Target, the ATP synthase epsilon chain from Planctomycetia: MSDLRCVVVTPEQTELDVTADSITVPLFDGEMGILKGHSPLVGRLGYGALNVKNASQTDSYFIEGGFVQVSENVVSVLTDKLVPLSDITAQAASDAMQAALAMPMSKPEDTVVRTKAVSRAQAMTRVAG

Starting nanobody, numbered sequentially along the chain: QVQLQESGGGLVQAGGSLRLSCAASGTTSIIDLMGWYRQAPGKEREFVATILVTGYTNYADSVKGRFTISRDNAKNTVYLQMNSLKPEDTAVYYCAVARLKDVLPLGEFDYWGQGTQVTVSS

Predicted complex (target, then binder):
């Protein structure tokens, strides 16, 4: 039985390829924990933390959407950007929320863009330490 | 707007094979996630197989070893090779796709095909 692997790819490059004891992914509708032996899964990622635990160490990253597949102990994440969670400060979260709330709402498509920006800022607030 | 057209369905005897195709049109962008789902009468739609643009594949346990998903990125087309078919594989098979850059996710997939009937007789 293979070890659990976490592979994160962006359009530019492979950002992460490590073994793990457990992985937590931020699905668009809730967080999900993945352990060795997990059944096949495909999911859409929202905004939130990707946590990769190995022994007593947890490496955490902020995810801004994407996709996850789980197959034969490989958790494959495709996302636009992978940012260390330590870069998500309370000030950055506050700034992001202010910017999101200042976005226009005059057209129907503006509502979609603004909603994503608010959701992103809310997720940043939740993970800021 | 992406439009999906499935083909390759039909009637086949148990133990037989079929190959489904689904071509995506209305975009020149590469599609990041493509997959197949199926729905039997009176049942919920269920996952069959998915493939990422990177080539990573994923299969439902019920089809693993019998079905193979593949994609041709130049044609924006996904395929499902179905071998050793069983009566319980009888369903409408749907193609589904998603892109990283789509605006607001309403679910795992952004676009769905109309479906193609697969019937496996005993």
């Amino acid at each position: 039985m293979s070890d659990l692997r976490c592979v994160v790819v962006t359009p530019e490059q492979t950002e992460l390829d490590v073994t793990a004891d457990s992985i937590t992914v931020p699905l668009f509708d809730g967080e999900m924990g993945i352990l060795k032996g997990h059944s096949p899964l495909v999911g859409r990622l929202g905004y939130g933390a990707l946590n990769v635990k190995n022994a007593s160490q947890t490496d955490s990253y902020f995810i801004e959407g994407g996709f996850v597949q789980v197959s034969e102990n490989v958790v494959s994440v495709l996302t636009d950007k992978l940012v260390p969670l330590s870069d998500i400060t309370a000030q950055a979260a506050s700034d992001a929320m202010q910017a999101a709330l200042a976005m226009p709402m005059s057209k129907p498509e503006d509502t979609v863009v603004r909603t994503k920006a608010v959701s992103r800022a809310q997720a940043m607030t939740r993970v800021a330490g | 707007q992406v439009q999906l057209q499935e083909s390759g369905g039909g009637l086949v005897q148990a133990g037989g094979s079929l190959r489904l195709s689904c071509a995506a049109s209305g975009t020149t962008s590469i599609i990041d996630l493509m997959g197949w789902y199926r729905q039997a009468p009176g049942k919920e739609r269920e996952f069959v197989a998915t493939i990422l643009v990177t080539g990573y594949t994923n299969y439902a346990d019920s089809v693993k070893g019998r079905f193979t998903i593949s994609r041709d990125n130049a044609k924006n087309t996904v395929y499902l090779q179905m071998n050793s078919l069983k009566p319980e594989d009888t369903a409408v098979y749907y193609c589904a796709v998603a892109r990283l850059k789509d605006v607001l996710p309403l679910g795992e997939f952004d676009y769905w095909g109309q479906g193609t009937q697969v019937t496996v007789s005993s």

All structures and binding effects here are computed rather than measured, so they may be mistaken.

## Design 1: Y56H/R99N

Y56H/R99N is predicted to bind more tightly than the starting nanobody and becomes the current lead. In CDR2, H56 keeps the backbone hydrogen bond to target Q69 but loses tyrosine's packing on S76. In CDR3, N99 keeps the backbone bond to target R44. Salt bridges appear elsewhere, from binder K64 to target E72 and binder K101 to target D80. Removing a positive charge near R44 may help, but neither mutation is tested alone.

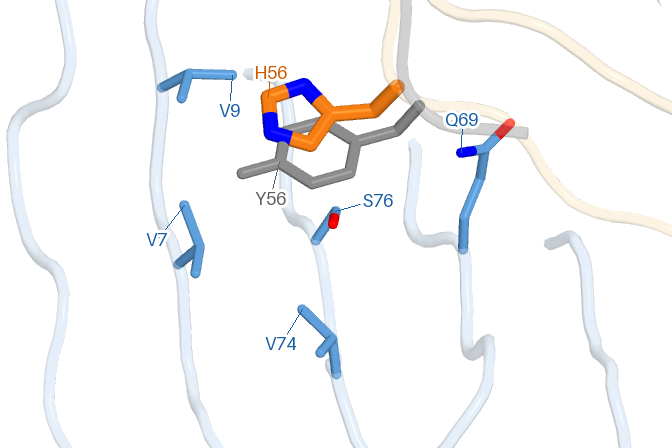
Y56H (old side chain gray, new orange) near target V9, Q69 and S76 (blue). Here and below, any dashes link polar atoms that lie close in one sampled model; some don't hold up in repeat predictions, and the text doesn't count them.

## Design 2: L33K/D110L

With L33K/D110L, predicted affinity decreases sharply, and no reliable binding pose emerges. In the lead, CDR1's L33 rests against target V42 and F67, while CDR3's D110 forms a salt bridge with target R44. The pair puts a charge on a hydrophobic patch and removes a favorable charge elsewhere; either could be costly.

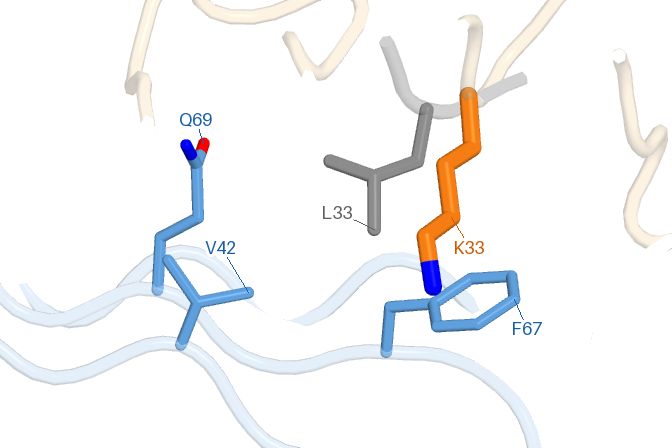
L33K with target V42, F67 and Q69.

## Design 3: L33M

L33M is a poorer predicted binder than the current lead. Methionine still touches target V42 and F67, but binder K101 loses its salt bridge to target D80. Hydrophobicity alone seems insufficient here: branched leucine may fit better than a longer, more flexible chain.

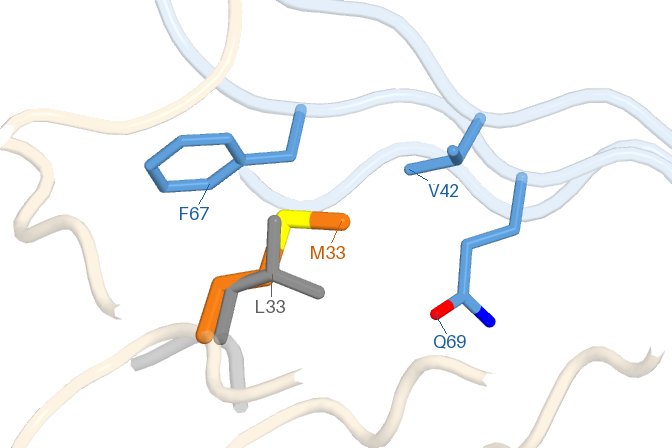
L33M beside target V42, F67 and Q69.

## Design 4: L33S

L33S is predicted to diminish binding greatly, leaving the complex without a dependable pose. Small, polar serine probably cannot cover target V42 and F67 as leucine does. Together with the lysine and methionine variants, this suggests that both size and nonpolar character matter.

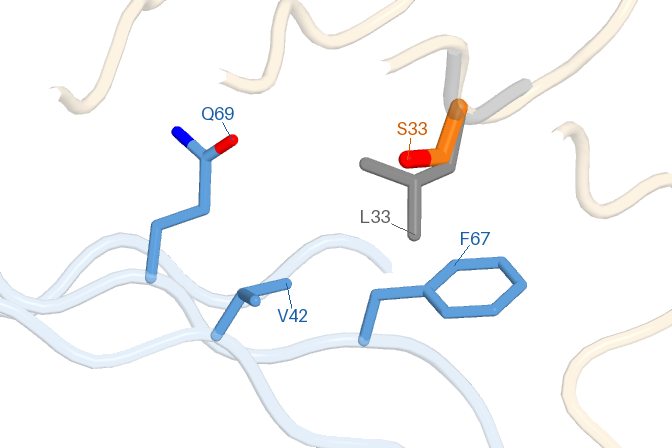
L33S, laid onto the earlier design's pose, with target V42, F67 and Q69.

## Design 5: P105I/L106R

P105I/L106R is predicted to bind far more weakly, with no convincing placement on the target. In the lead's CDR3, P105 lies against target R44 and L106 only grazes F28. Losing proline could loosen the loop, and the added arginine could repel R44, but their effects cannot be separated.

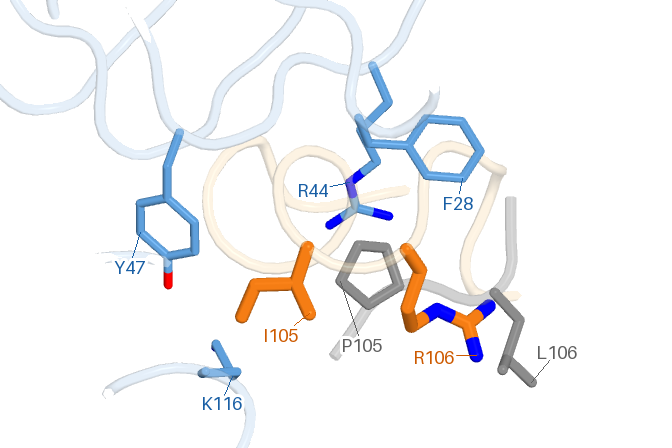
P105I/L106R, superimposed on the earlier design's pose, near target F28, R44 and K116.

## Design 6: K101Y/L104N

Predicted affinity decreases steeply with K101Y/L104N, both in CDR3. Y101 hydrogen-bonds to target D80 and lies against it, replacing the salt bridge. N104 makes no lasting contact, whereas leucine leaned on K116 in a target helix, and binder D102 loses its backbone bond to K116. A weaker hold on that helix is one plausible cause.

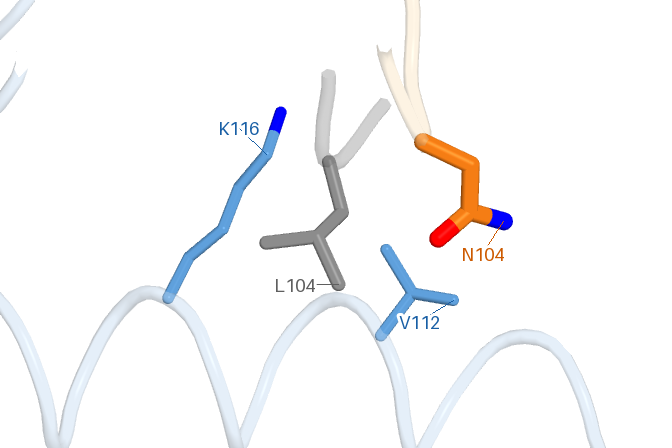
L104N near target V112 and K116.

## Design 7: N58Q

N58Q is a much poorer predicted binder, and its pose is uncertain. N58, in CDR2, hydrogen-bonds to the backbone of target L41 and nestles against Q69 and S71. Glutamine offers the same amide one carbon farther out, which probably misplaces it in a snug site.

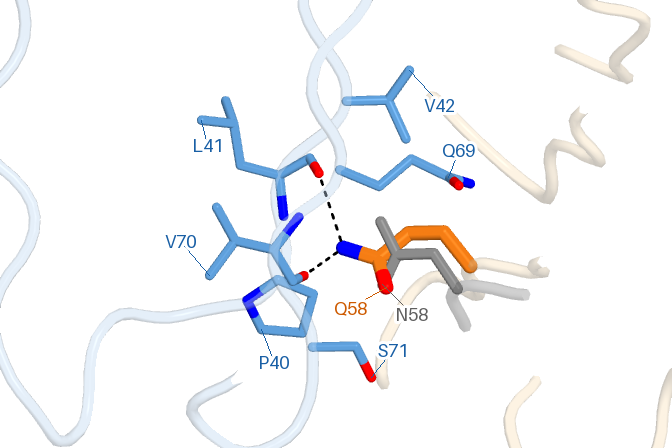
N58Q among target L41, Q69 and S71.

## Design 8: D32E

D32E is predicted to bind much more weakly. This CDR1 residue keeps its charge and its contact with target L78, and now reaches F67 too. However, binder L100 loses its own contact with L78, so the longer side chain may be crowding a more valuable neighbor.

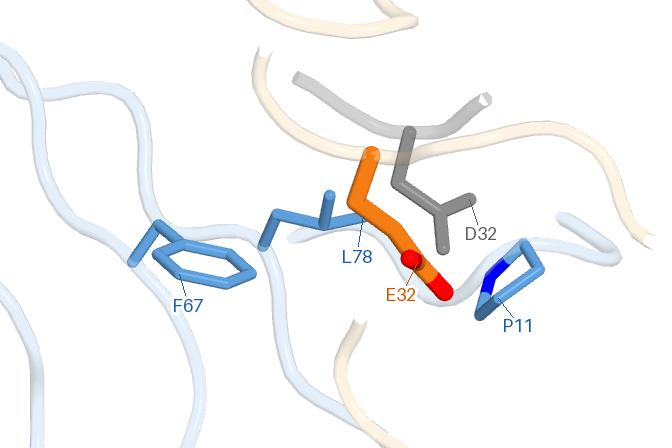
D32E with target P11, F67 and L78.

## Design 9: L100F

L100F is predicted to diminish binding severely. Leucine at this CDR3 position fits among target P11, G66, F67, L78 and T79. Phenylalanine leaves P11 and L78, shifts toward G65 and D80, and gains a backbone bond to K116. Binder D102, V103 and E108 lose contacts with target K116, V112 and G43, respectively. The rigid ring seems to fit this site poorly.

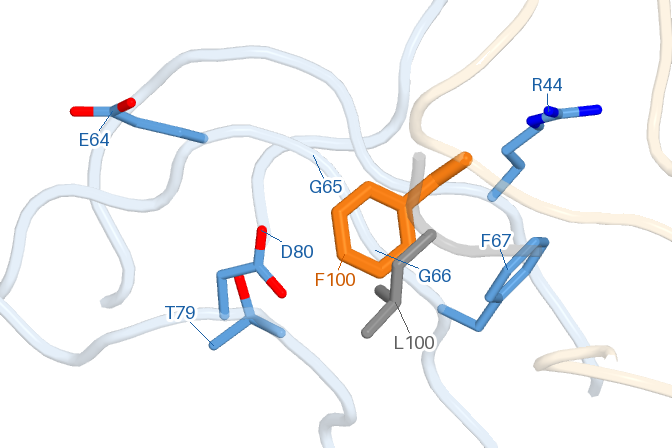
L100F near target G65, G66, F67, T79 and D80.

## Design 10: T54M/G107T

For T54M/G107T, predicted affinity decreases. In CDR2, T54's packing on target V9 gives way to glancing contacts with V9, T10 and P11. In CDR3, T107 gains a backbone bond to target R44, and binder N58 adds a bond to the backbone of V70. Meanwhile, binder V103 and E108 pull away from target V112 and G43. The new bonds apparently fail to offset the lost packing.

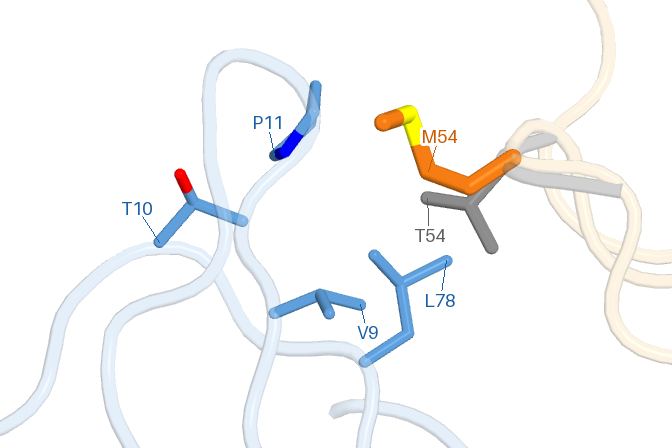
T54M beside target V9, T10 and P11.

## Design 11: H56S/N58L

H56S/N58L is predicted to bind more weakly. S56 adds a hydrogen bond to target Q69, while L58 rests on P40, L41, V42 and S71 but cannot make asparagine's bond to the L41 backbone. Binder D61, L100 and K101 also lose contacts with target P40, P11 and D80. The result fits a preference for asparagine at 58, though H56S may contribute.

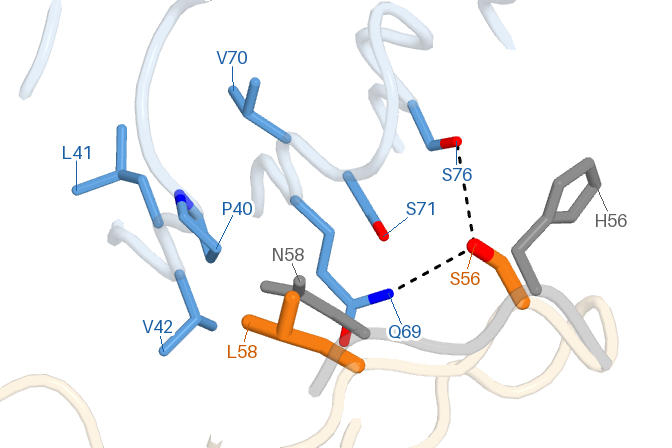
H56S/N58L with target P40, L41, V42, Q69 and S71.

## Design 12: L104F/G107P

L104F/G107P is a far poorer predicted binder, with no trustworthy pose. In the lead, L104 contacts target K116 and G107 skims F28 and R44. A bulkier ring or proline's restricted backbone could each distort CDR3.

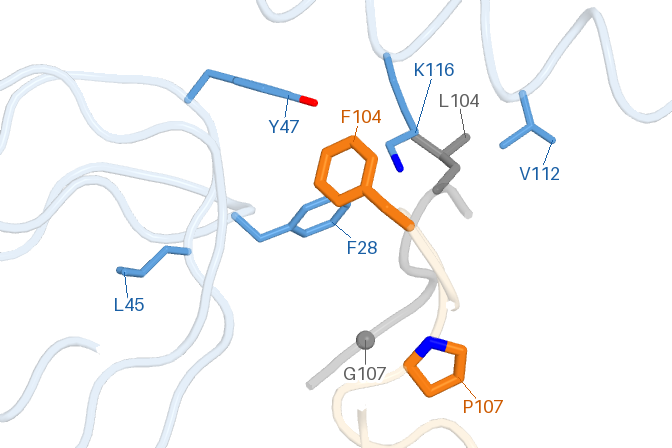
L104F/G107P near target F28, V112 and K116.

## Design 13: L100M

L100M is predicted to boost binding and becomes the current lead. Methionine keeps target G66, F67, L78 and T79, and trades P11 for D80. Binder D102 and V103 lose their contacts with target K116 and V112, as they did with phenylalanine, so those losses alone don't explain that earlier result. A flexible chain can probably extend toward D80 while holding L78, which the ring gave up.

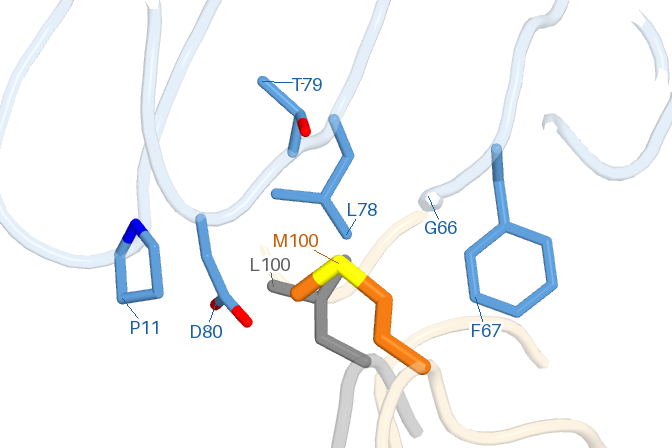
L100M among target G66, F67, L78, T79 and D80.

## Design 14: Y59H/G107D

Predicted affinity increases with Y59H/G107D, making it the current lead. In CDR2, H59 only brushes target P40, as tyrosine did. D107 keeps the backbone bond to target R44 that glycine makes in the previous lead, and binder K101 loses its salt bridge to D80. These contacts don't explain the gain.

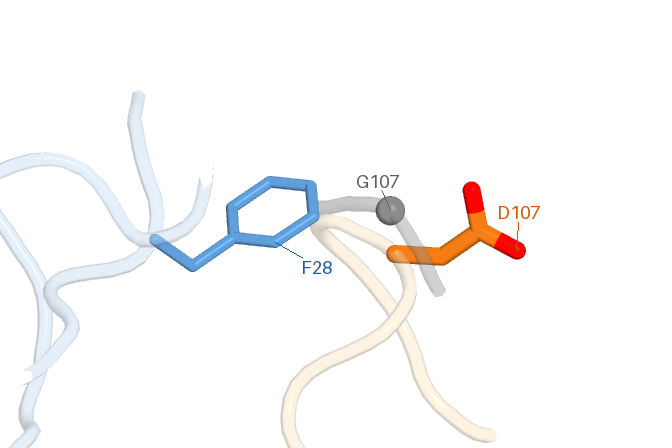
G107D near target F28.

## Design 15: E108G

E108G is predicted to diminish binding. In the lead, this CDR3 glutamate lightly touches target F28, V42, G43, R44 and F67. Glycine gains a backbone bond to R44, but binder P105 and D107 lose their R44 contacts, and V103 loses its backbone bond to target K116. Glutamate may help hold the loop in shape.

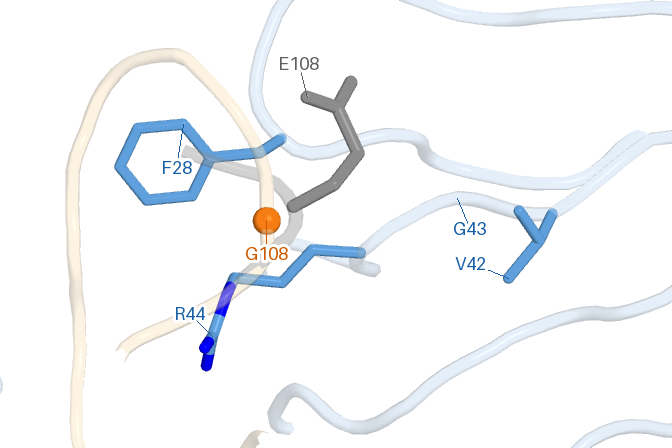
E108G with target F28, V42, G43 and R44.

## Design 16: L106E/D107G

L106E/D107G leaves predicted affinity about the same, and the current lead stays. E106 grazes target F28 just as leucine did, and G107 retains the backbone bond to target R44. Neither side chain appears to do much at the interface.

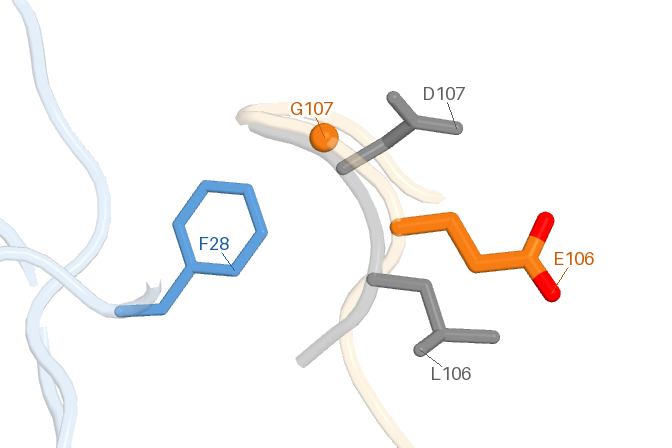
L106E/D107G beside target F28.

## Design 17: D107G

D107G alone is predicted to bind about as tightly as the current lead and is not kept. Glycine loses the backbone bond and only skims target F28 and R44. Since aspartate seems dispensable, design 14's gain may owe more to Y59H.

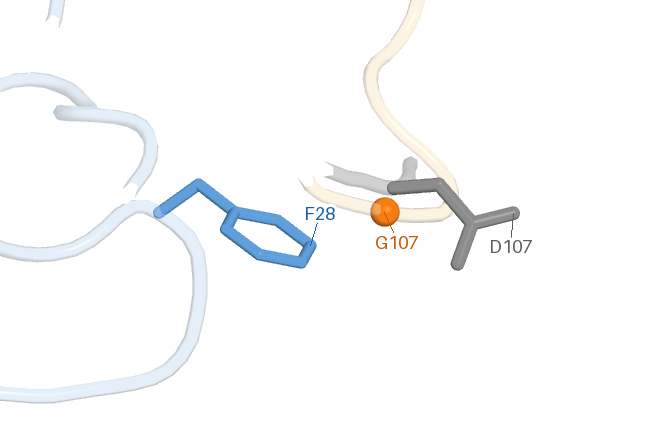
D107G near target F28.

## What this target wants

The best overall is design 14, carrying Y56H/Y59H/R99N/L100M/G107D. It has a confidently modelled interface and is predicted to bind far more tightly than the starting nanobody.

Final sequence: QVQLQESGGGLVQAGGSLRLSCAASGTTSIIDLMGWYRQAPGKEREFVATILVTGHTNHADSVKGRFTISRDNAKNTVYLQMNSLKPEDTAVYYCAVANMKDVLPLDEFDYWGQGTQVTVSS

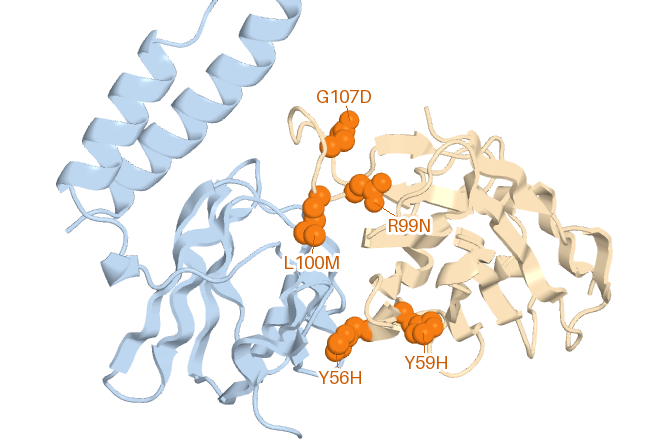
The final complex, with the target pale blue, the binder pale orange and mutated side chains as orange spheres.

The predictions favor closely fitted nonpolar side chains over the target's strand residues V42, F67 and L78: leucine at binder position 33 and flexible methionine at 100, with short aspartate at 32 leaving room. Binder F47, T50, L52 and V53 also cover this surface but were never varied. Alongside it, the predictions favor asparagine at 58 for reaching the target's L41 backbone, and retain histidine at 56 and 59.

CDR3 engages target R44 through N99, P105, D107 and D110, apparently supported by E108, and target K116 through residues 102 to 104. Keeping L104, P105 and D110 looks prudent, although each was changed only in a pair. Position 106 accepts glutamate, and 107 accepts glycine or aspartate.

The changes to avoid, by these predictions, are polar residues at 33, an aromatic ring at 100, glycine at 108, and even a one-carbon extension at 32 or 58.